# Mutations in a nanobody directed at a PhoU domain-containing protein

The site on this PhoU domain-containing protein, from a Methylococcaceae bacterium, poses a mixed chemical problem. Its helices display leucines among glutamines and acidic residues, so a binder must cover nonpolar patches without leaving polar groups unpaired. All structures and outcomes described here are computed, and none is measured.

Target sequence: MNRFNSATHISTHFDKELEEIREKVFAMGDLVAQQLDLAIEAFTNGNVELAMQVLKQDDVIDGYESDIDQKCAATIALRQPTGHDLDLLIAVIKVTTELEGIAAKIEGIADITIKLNNSLPADA

Starting nanobody: QVQLQESGGGLVQAGGSLRLSCAASGSIISISLVTWYRQAPGKQREWVATMLSNGSAFYASSVEGRFTLSRDNAKNTVYLQMNSLKPEDTAVYYCNLRVFLLEYWGQGTQVTVSS

Predicted structure:
Amino acid sequence: MNRFNSATHISTHFDKELEEIREKVFAMGDLVAQQLDLAIEAFTNGNVELAMQVLKQDDVIDGYESDIDQKCAATIALRQPTGHDLDLLIAVIKVTTELEGIAAKIEGIADITIKLNNSLPADA
Amino acid sequence: QVQLQESGGGLVQAGGSLRLSCAASGSIISISLVTWYRQAPGKQREWVATMLSNGSAFYASSVEGRFTLSRDNAKNTVYLQMNSLKPEDTAVYYCNLRVFLLEYWGQGTQVTVSS
């Protein structure tokens, strides 16, 4: 629909895109925090099954990072934001990169849990 | 301040089904890490199933394929559908919610599976 809208209507569409990106970053952060909680529980209780499930969820967190990066890049290309709005989108990309880094360390905890509580074949 | 009420336990014959409910007194289910545990008499508490806030669910191998987690955010309720029940599923089942630094437990509901 190409009906011309007031400046308020146009601003509302861009603000909605930014809010959707914000919501995805929060959802990613929540998932990372929950993965940490589960990884620590698995480690504390020697629960290898739970640790393996933590490792399986890595694809979901990677999916969030990829989706957020793509939405940010598309928004920059399409809207050509400047000033504060551009700074916000760049900050989002940096935050999601840091969240993925935390998720990688959480996977390390799960890996240690599996190694400490399973007999593994001799390493090559 | 959040209270959990579990329901749906009872006596059932092997091969039967039960649906456990865990209702929260606040609008917290959608942002919670939800876990079910069970404990048989004289045994350690056992992890059964977990659902992340995004709806992803995963299960202990002893129940995978037979148990299904679901939630209804509008009703602030989580469900554990238990199918093809076996005598070894007999236990008190506990609902656990974790929200950031806060943890909430239900009082438990007894499930008894007779042969």
């Amino acid at each position: 629909m190409n009906r011309f809208n007031s400046a308020t209507h146009i601003s509302t569409h861009f603000d909605k895109e930014l809010e959707e990106i914000r919501e995805k970053v929060f959802a990613m952060g929540d998932l990372v925090a929950q993965q940490l909680d589960l990884a620590i529980e698995a480690f504390t209780n020697g629960n290898v099954e739970l640790a393996m499930q933590v490792l399986k969820q890595d694809d979901v967190i990677d999916g969030y990072e990829s989706d957020i990066d793509q939405k940010c890049a598309a928004t920059i290309a399409l809207r050509q934001p400047t000033g504060h709005d551009l700074d916000l989108l760049i900050a989002v990309i940096k935050v999601t990169t840091e969240l993925e880094g935390i998720a990688a360390k959480i996977e390390g905890i799960a890996d240690i849990t599996i190694k400490l509580n399973n007999s593994l074949p001799a390493d090559a | 301040q959040v209270q959990l009420q579990e329901s749906g336990g009872g006596l059932v014959q092997a091969g039967g089904s039960l649906r456990l409910s865990c209702a929260a007194s606040g609008s917290i289910i959608s942002i919670s890490l939800v876990t079910w545990y069970r404990q048989a008499p004289g045994k350690q508490r056992e992890w059964v199933a977990t659902m992340l806030s995004n709806g992803s669910a995963f299960y202990a191998s002893s129940v995978e394929g037979r148990f299904t987690l679901s939630r209804d955010n509008a009703k602030n309720t989580v469900y554990l559908q238990m199918n093809s029940l076996k005598p070894e599923d007999t236990a008190v089942y506990y609902c656990n919610l974790r929200v950031f630094l806060l943890e909430y437990w239900g009082q438990g509901t007894q499930v008894t599976v007779s042969s």

Numbering is sequential along each chain and follows no antibody scheme. All mutations are in the binder, and each design is compared with the template, the best design up to that point.

## Leu52Met + Phe58Tyr

In CDR2, Leu52 rests against target Leu31 and Gln57, and Phe58 against target Leu38, Gln53 and Gln57. According to the prediction, this variant binds worse than the template. Met52 adds target Gln34, but Tyr58 loses target Leu38, and binder Tyr37 no longer lies against target Glu41. The lost packing may outweigh the gain, although neither mutation can be singled out.

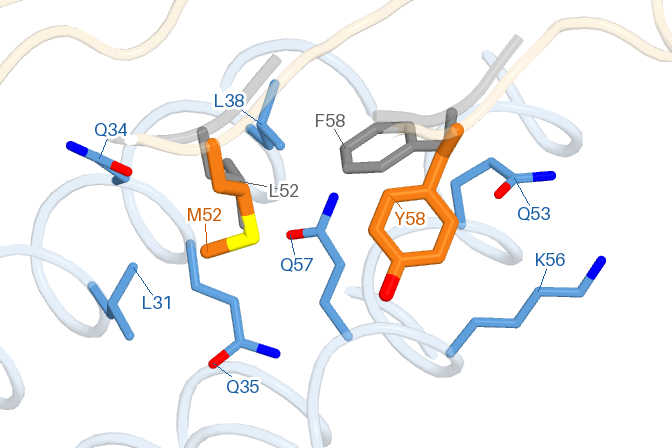
Leu52Met + Phe58Tyr near target Leu31, Leu38 and Gln57, with old side chains gray, new ones orange and target residues blue. Only one of the repeated predictions is pictured each time, with dashes for its possible hydrogen bonds; the description keeps to bonds found in a majority of the models.

## Ser56Tyr

Ser56 in CDR2 only grazes target Gln57. The model suggests that Ser56Tyr leaves affinity higher, and the mutation is kept. Tyr56 is just as marginal a partner for that glutamine, and binder Leu52 loses its packing there, so the contacts do not explain the gain.

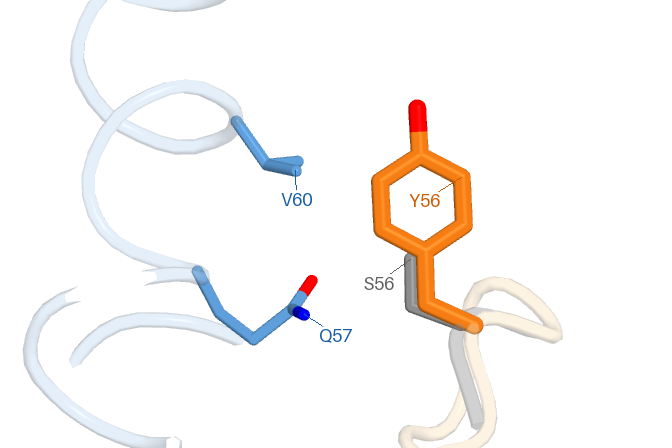
Ser56Tyr beside target Gln57 and Val60.

## Leu33Arg + Phe100Val

Leu33 in CDR1 sits against target Gln34 and Leu38, while Phe100 in CDR3 brushes target Asp30 and Asp37. Under this variant, interaction is expected to be strongly disfavoured. No reliable complex emerges. A charge beside the target leucine could be costly, but its effect is not isolated.

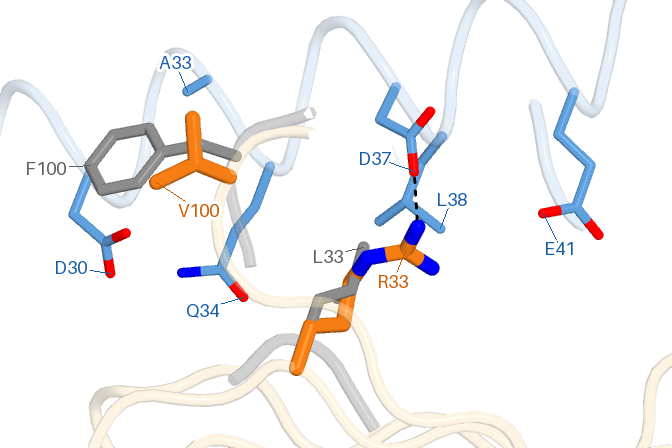
Leu33Arg + Phe100Val with target Asp30, Gln34, Asp37 and Leu38.

## Phe58Leu

The ring of Phe58 spans target Leu38, Gln53 and Gln57. The prediction has Phe58Leu binding far worse than the template. The binder cannot be placed with confidence, which suggests that this particular template depends on the ring's broad surface.

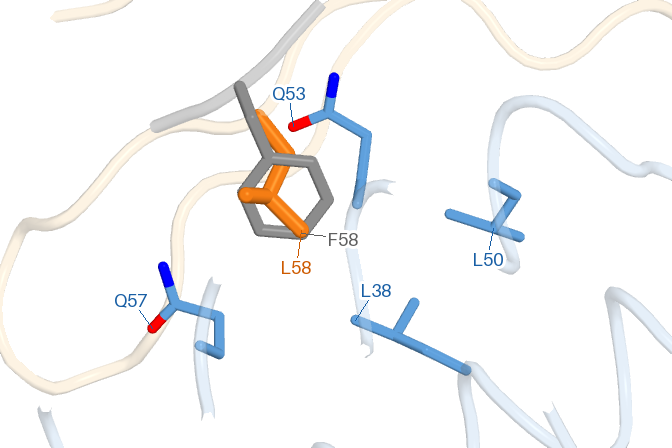
Phe58Leu with target Leu38, Leu50, Gln53 and Gln57.

## Ser53Met

Ser53 in CDR2 hydrogen-bonds to target Gln34 through both backbone and side chain. It would seem that Ser53Met leaves predicted affinity lower. Methionine retains the backbone bond and meets target Ala27, Asp30, Leu31 and Gln34, but this added surface apparently does not repay the loss of the hydroxyl's bond.

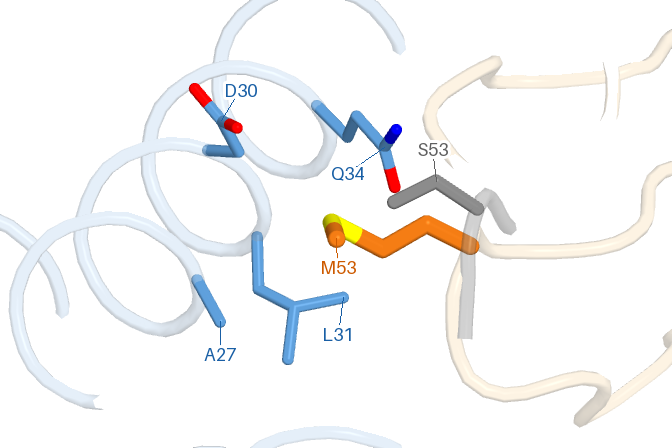
Ser53Met among target Ala27, Asp30, Leu31 and Gln34.

## Asn54Phe

Asn54 in CDR2 leans on target Leu31. With Asn54Phe, the modelled interaction is heavily disfavoured. The binder shifts, Phe54 meets target Tyr64, binder Leu33 leaves target Leu38, and binder Tyr37 releases target Glu41. The bulky ring may find its new partner only at the expense of the original fit.

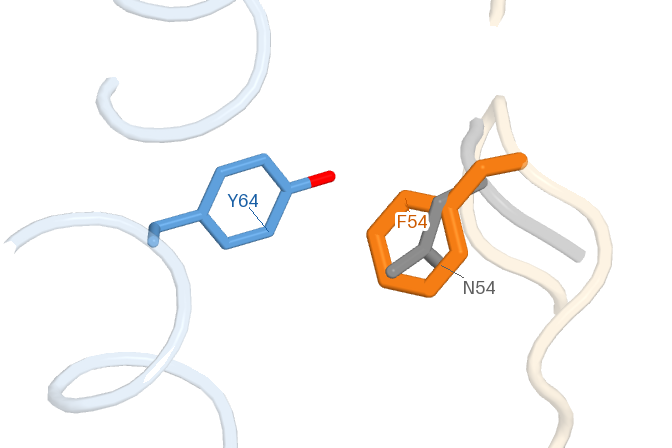
Asn54Phe near target Tyr64, with the old binder superposed on the new pose.

## Leu33Ser + Ser53Leu

Leu33 contacts target Gln34 and Leu38, and Ser53 hydrogen-bonds to the same glutamine. By the prediction, this variant binds far worse than the template. No dependable binding mode is found, possibly because nonpolar packing and a hydrogen-bonding hydroxyl are removed together.

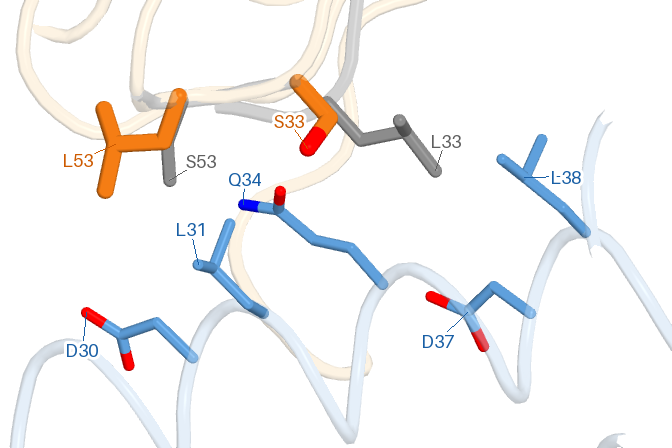
Leu33Ser + Ser53Leu superposed on the template's pose, near target Leu31, Gln34 and Leu38.

## Ile31Arg

Ile31 in CDR1 makes only glancing contact with target Gln34. Ile31Arg appears to raise computed affinity, and it joins Ser56Tyr in the template. Arg31 forms a salt bridge with target Asp30. The long cationic side chain probably helps by pairing with a carboxylate to which isoleucine offers nothing.

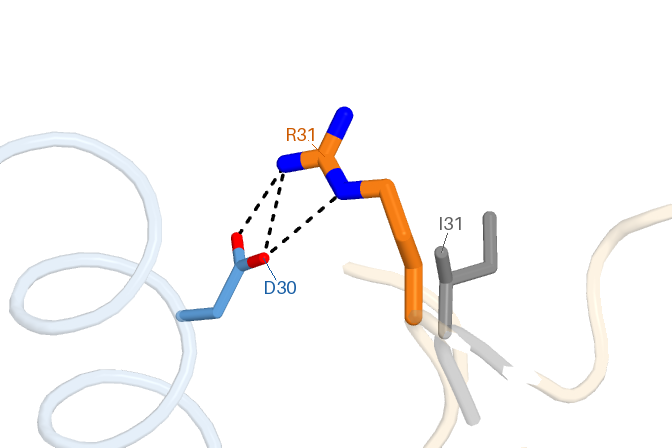
Ile31Arg beside target Asp30.

## Arg31Ile + Leu33Gly

Arg31 pairs with target Asp30, and Leu33 covers target Gln34 and Leu38. Under this variant, interaction is predicted to be disfavoured. Ile31 has no stable partner, and Gly33 scarcely reaches target Gln34. Binder Tyr37 and Ser53 lose hydrogen bonds, and binder Arg98 moves its salt bridge from target Glu41 to Asp37. Weakening CDR1 thus seems to loosen contacts well beyond that loop.

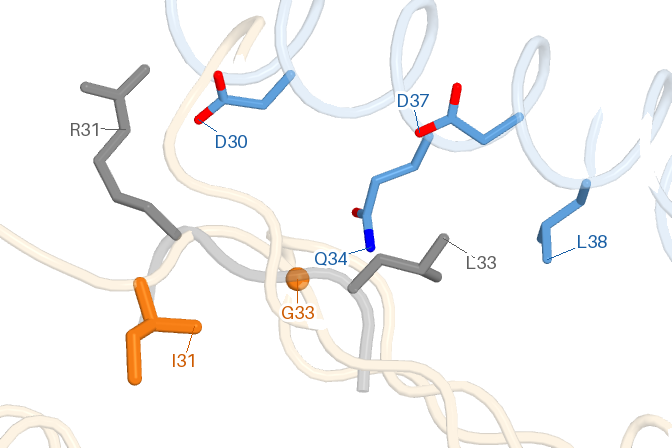
Arg31Ile + Leu33Gly with target Asp30, Gln34, Asp37 and Leu38.

## Ser32Tyr + Leu52Glu

Ser32 in CDR1 lightly touches target Gln34, while Leu52 lies against target Leu31 and Gln57. According to the prediction, the pair binds far worse than the template. The complex has no trustworthy geometry. Either a carboxylate beside the target leucine or crowding by the new tyrosine could be responsible.

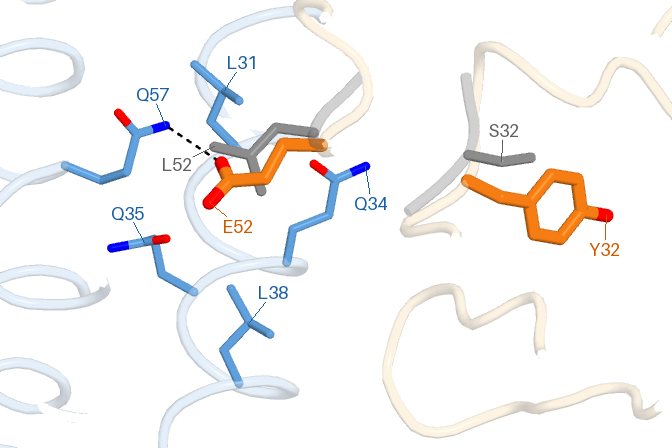
Ser32Tyr + Leu52Glu with target Leu31, Gln34 and Gln57.

## Thr50Ile + Ser53Arg

Thr50 in CDR2 abuts target Leu38, and Ser53 bonds to target Gln34. It would seem that these mutations leave predicted affinity much lower. No convincing placement results. Losing the serine hydroxyl may matter, as it appears to in Ser53Met, but Thr50Ile could also contribute.

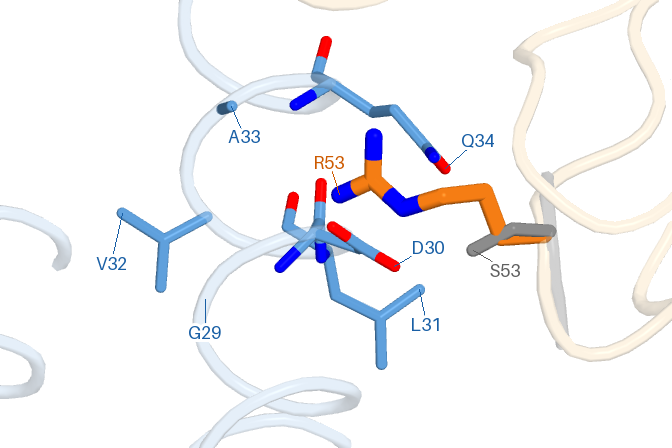
Ser53Arg near target Asp30, Leu31 and Gln34, with the variant superposed on the template's pose.

## Leu52Tyr + Tyr56Asn

Leu52 contacts target Leu31 and Gln57, and Tyr56 in the current template also rests on that glutamine. Under this variant, interaction is expected to be favoured, and both mutations are carried forward. Tyr52 spreads across target Leu31, Gln34, Gln35, Leu38 and Gln57 and hydrogen-bonds to Gln35. Asn56 only skims target Gln57 and Val60, while binder Phe100 gains target Ala33. A ring tipped with a hydroxyl plausibly suits this mixture of leucines and amides, although the two mutations are not separated.

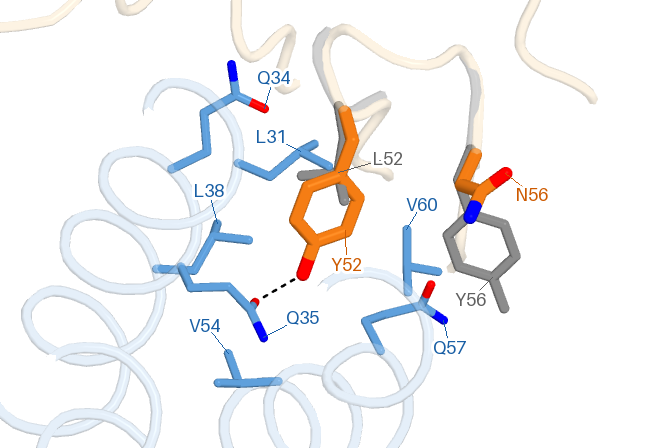
Leu52Tyr + Tyr56Asn with target Leu31, Gln35, Leu38, Gln57 and Val60.

## Arg31Ile

Arg31 now combines its salt bridge to target Asp30 with a backbone hydrogen bond to target Gln34. The prediction has Arg31Ile binding worse than the template. Isoleucine keeps neither interaction and merely grazes the glutamine, and binder Phe100 leaves target Ala33. This single reversion supports the inference that the charge pair is useful.

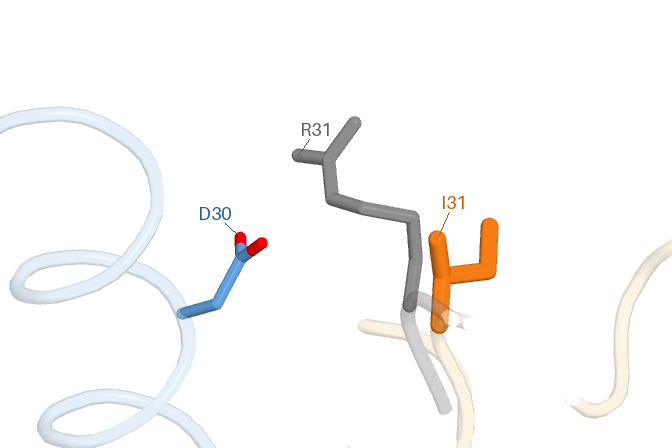
Arg31Ile beside target Asp30.

## Phe58Leu + Leu101Gly

Phe58 here contacts target Leu38, Leu50, Gln53 and Gln57, whereas Leu101 in CDR3 has no persistent target partner. The pair appears to leave computed affinity higher, and both mutations enter the template. Leu58 retains only the glutamines, Gly101 makes no lasting contact, and the backbone of binder Tyr59 gains a hydrogen bond to target Gln53. That bond may offset the reduced packing. Since Phe58Leu alone fares very poorly in an earlier template, its effect presumably depends on Gly101, the intervening mutations, or both.

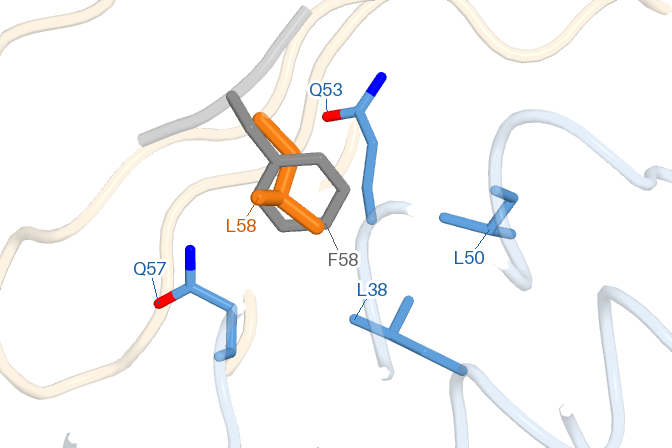
Phe58Leu with target Leu38, Leu50, Gln53 and Gln57.

## Leu33Ser

Leu33 still lies across target Gln34 and Leu38. With Leu33Ser, the modelled interaction is strongly disfavoured. Serine hardly reaches the glutamine, the binder shifts, and binder Arg31 exchanges target Asp30 for Glu23. The leucine's nonpolar bulk probably holds CDR1 in register along the helix.

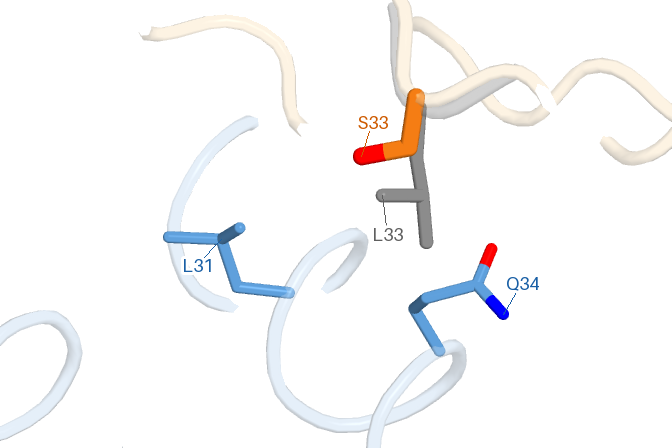
Leu33Ser near target Leu31 and Gln34, with the old binder superposed on the new pose.

## Leu33Ser + Asn54Ser

Leu33 meets target Gln34 and Leu38, and Asn54 meets target Leu31. By the prediction, this variant binds far worse than the template. Ser33 keeps only the glutamine, Ser54 has no stable contact, and the binder again shifts, parting its Arg31 from target Asp30 and Gln34. The resemblance to Leu33Ser alone suggests that losing the leucine is sufficient explanation.

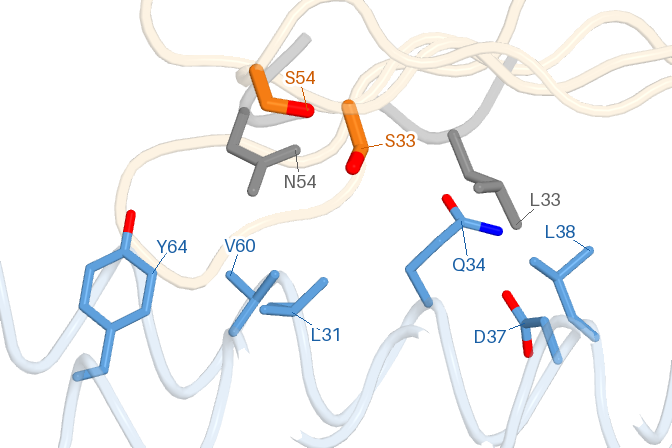
Leu33Ser + Asn54Ser with target Leu31, Gln34, Leu38 and Tyr64.

## Leu33Phe

The branched side chain of Leu33 fits against target Gln34 and Leu38. It would seem that Leu33Phe leaves predicted affinity much lower. Phenylalanine keeps both partners and adds target Asp37, but binder Arg31 loses its packing against target Asp30 and its backbone bond to target Gln34. The ring may displace the loop, implying that shape matters here as well as hydrophobicity.

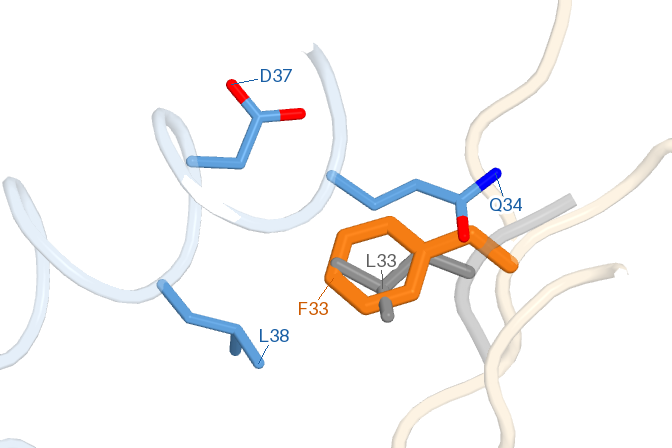
Leu33Phe with target Gln34, Asp37 and Leu38.

## Arg98Asn

Arg98 in CDR3 lies along target Asp37 and forms a salt bridge with target Glu41. Under Arg98Asn, interaction is expected to be strongly disfavoured. Asparagine still touches the aspartate, but it is short and neutral, and the salt bridge disappears. Binder Arg31 also loses its backbone bond to target Gln34. Removing a positive charge from this acidic patch is the likely cause.

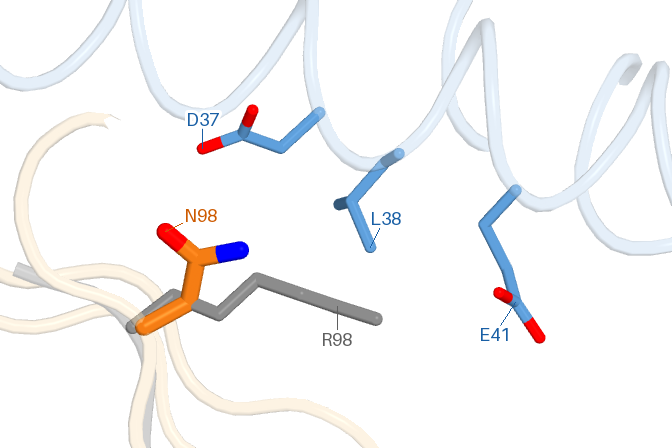
Arg98Asn with target Asp37, Leu38 and Glu41.

## Leu33Met + Ser53Pro

Leu33 rests on target Gln34 and Leu38, while Ser53 hydrogen-bonds to that glutamine. According to the prediction, this variant binds worse than the template. The binder adopts a different orientation, with Met33 on target Asp30, Leu31 and Gln34, and Pro53 on target Ala27. Proline lacks both a hydroxyl and a backbone NH, which may release the glutamine, though methionine could share responsibility.

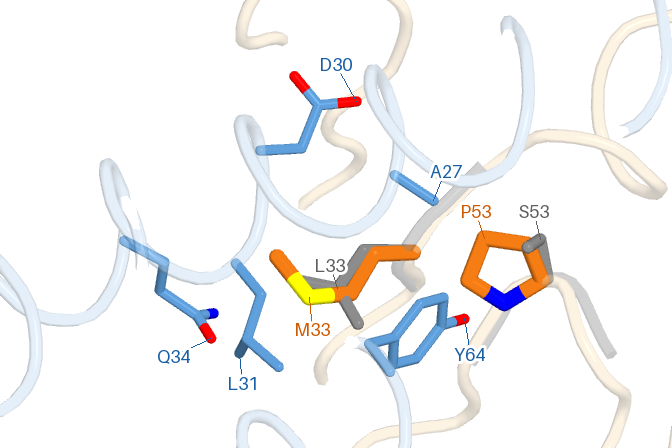
Leu33Met + Ser53Pro near target Ala27, Asp30, Leu31 and Gln34, with the old binder superposed on the new pose.

## The resulting design and the preferences of the site

The best design overall carries Ile31Arg + Leu52Tyr + Ser56Asn + Phe58Leu + Leu101Gly. It is predicted to bind far better than the starting nanobody, and its interface is modelled with confidence.

Final sequence: QVQLQESGGGLVQAGGSLRLSCAASGSIISRSLVTWYRQAPGKQREWVATMYSNGNALYASSVEGRFTLSRDNAKNTVYLQMNSLKPEDTAVYYCNLRVFGLEYWGQGTQVTVSS

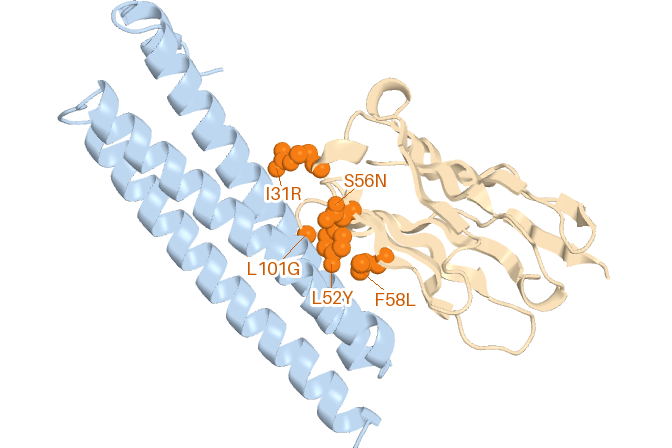
The final complex, with the target pale blue, the binder pale orange and side chains that differ from the start as orange spheres.

The predictions favour a closely fitted core flanked by positive charges. Binder Leu33 covers target Gln34 and Leu38, binder Ser53 offers that glutamine a small hydrogen-bonding side chain, and binder Tyr52 spans the target leucines while bonding to target Gln35. On either side, binder Arg31 and Arg98 pair with target Asp30 and Glu41, respectively.

Binder Asn56, Leu58 and Tyr59 engage target Gln53 or Gln57, although the preference at position 58 appears to depend on context. Binder framework residues Tyr37, Trp47 and Ser61 extend the interface to target Glu41, Glu49 and Leu50, but their contributions are untested.

The predictions argue against smaller polar or larger aromatic residues at binder position 33, bulky replacements at 53 or 54, and loss of either arginine. Charges at 33 or 52 also look unfavourable, though that evidence comes only from paired mutations.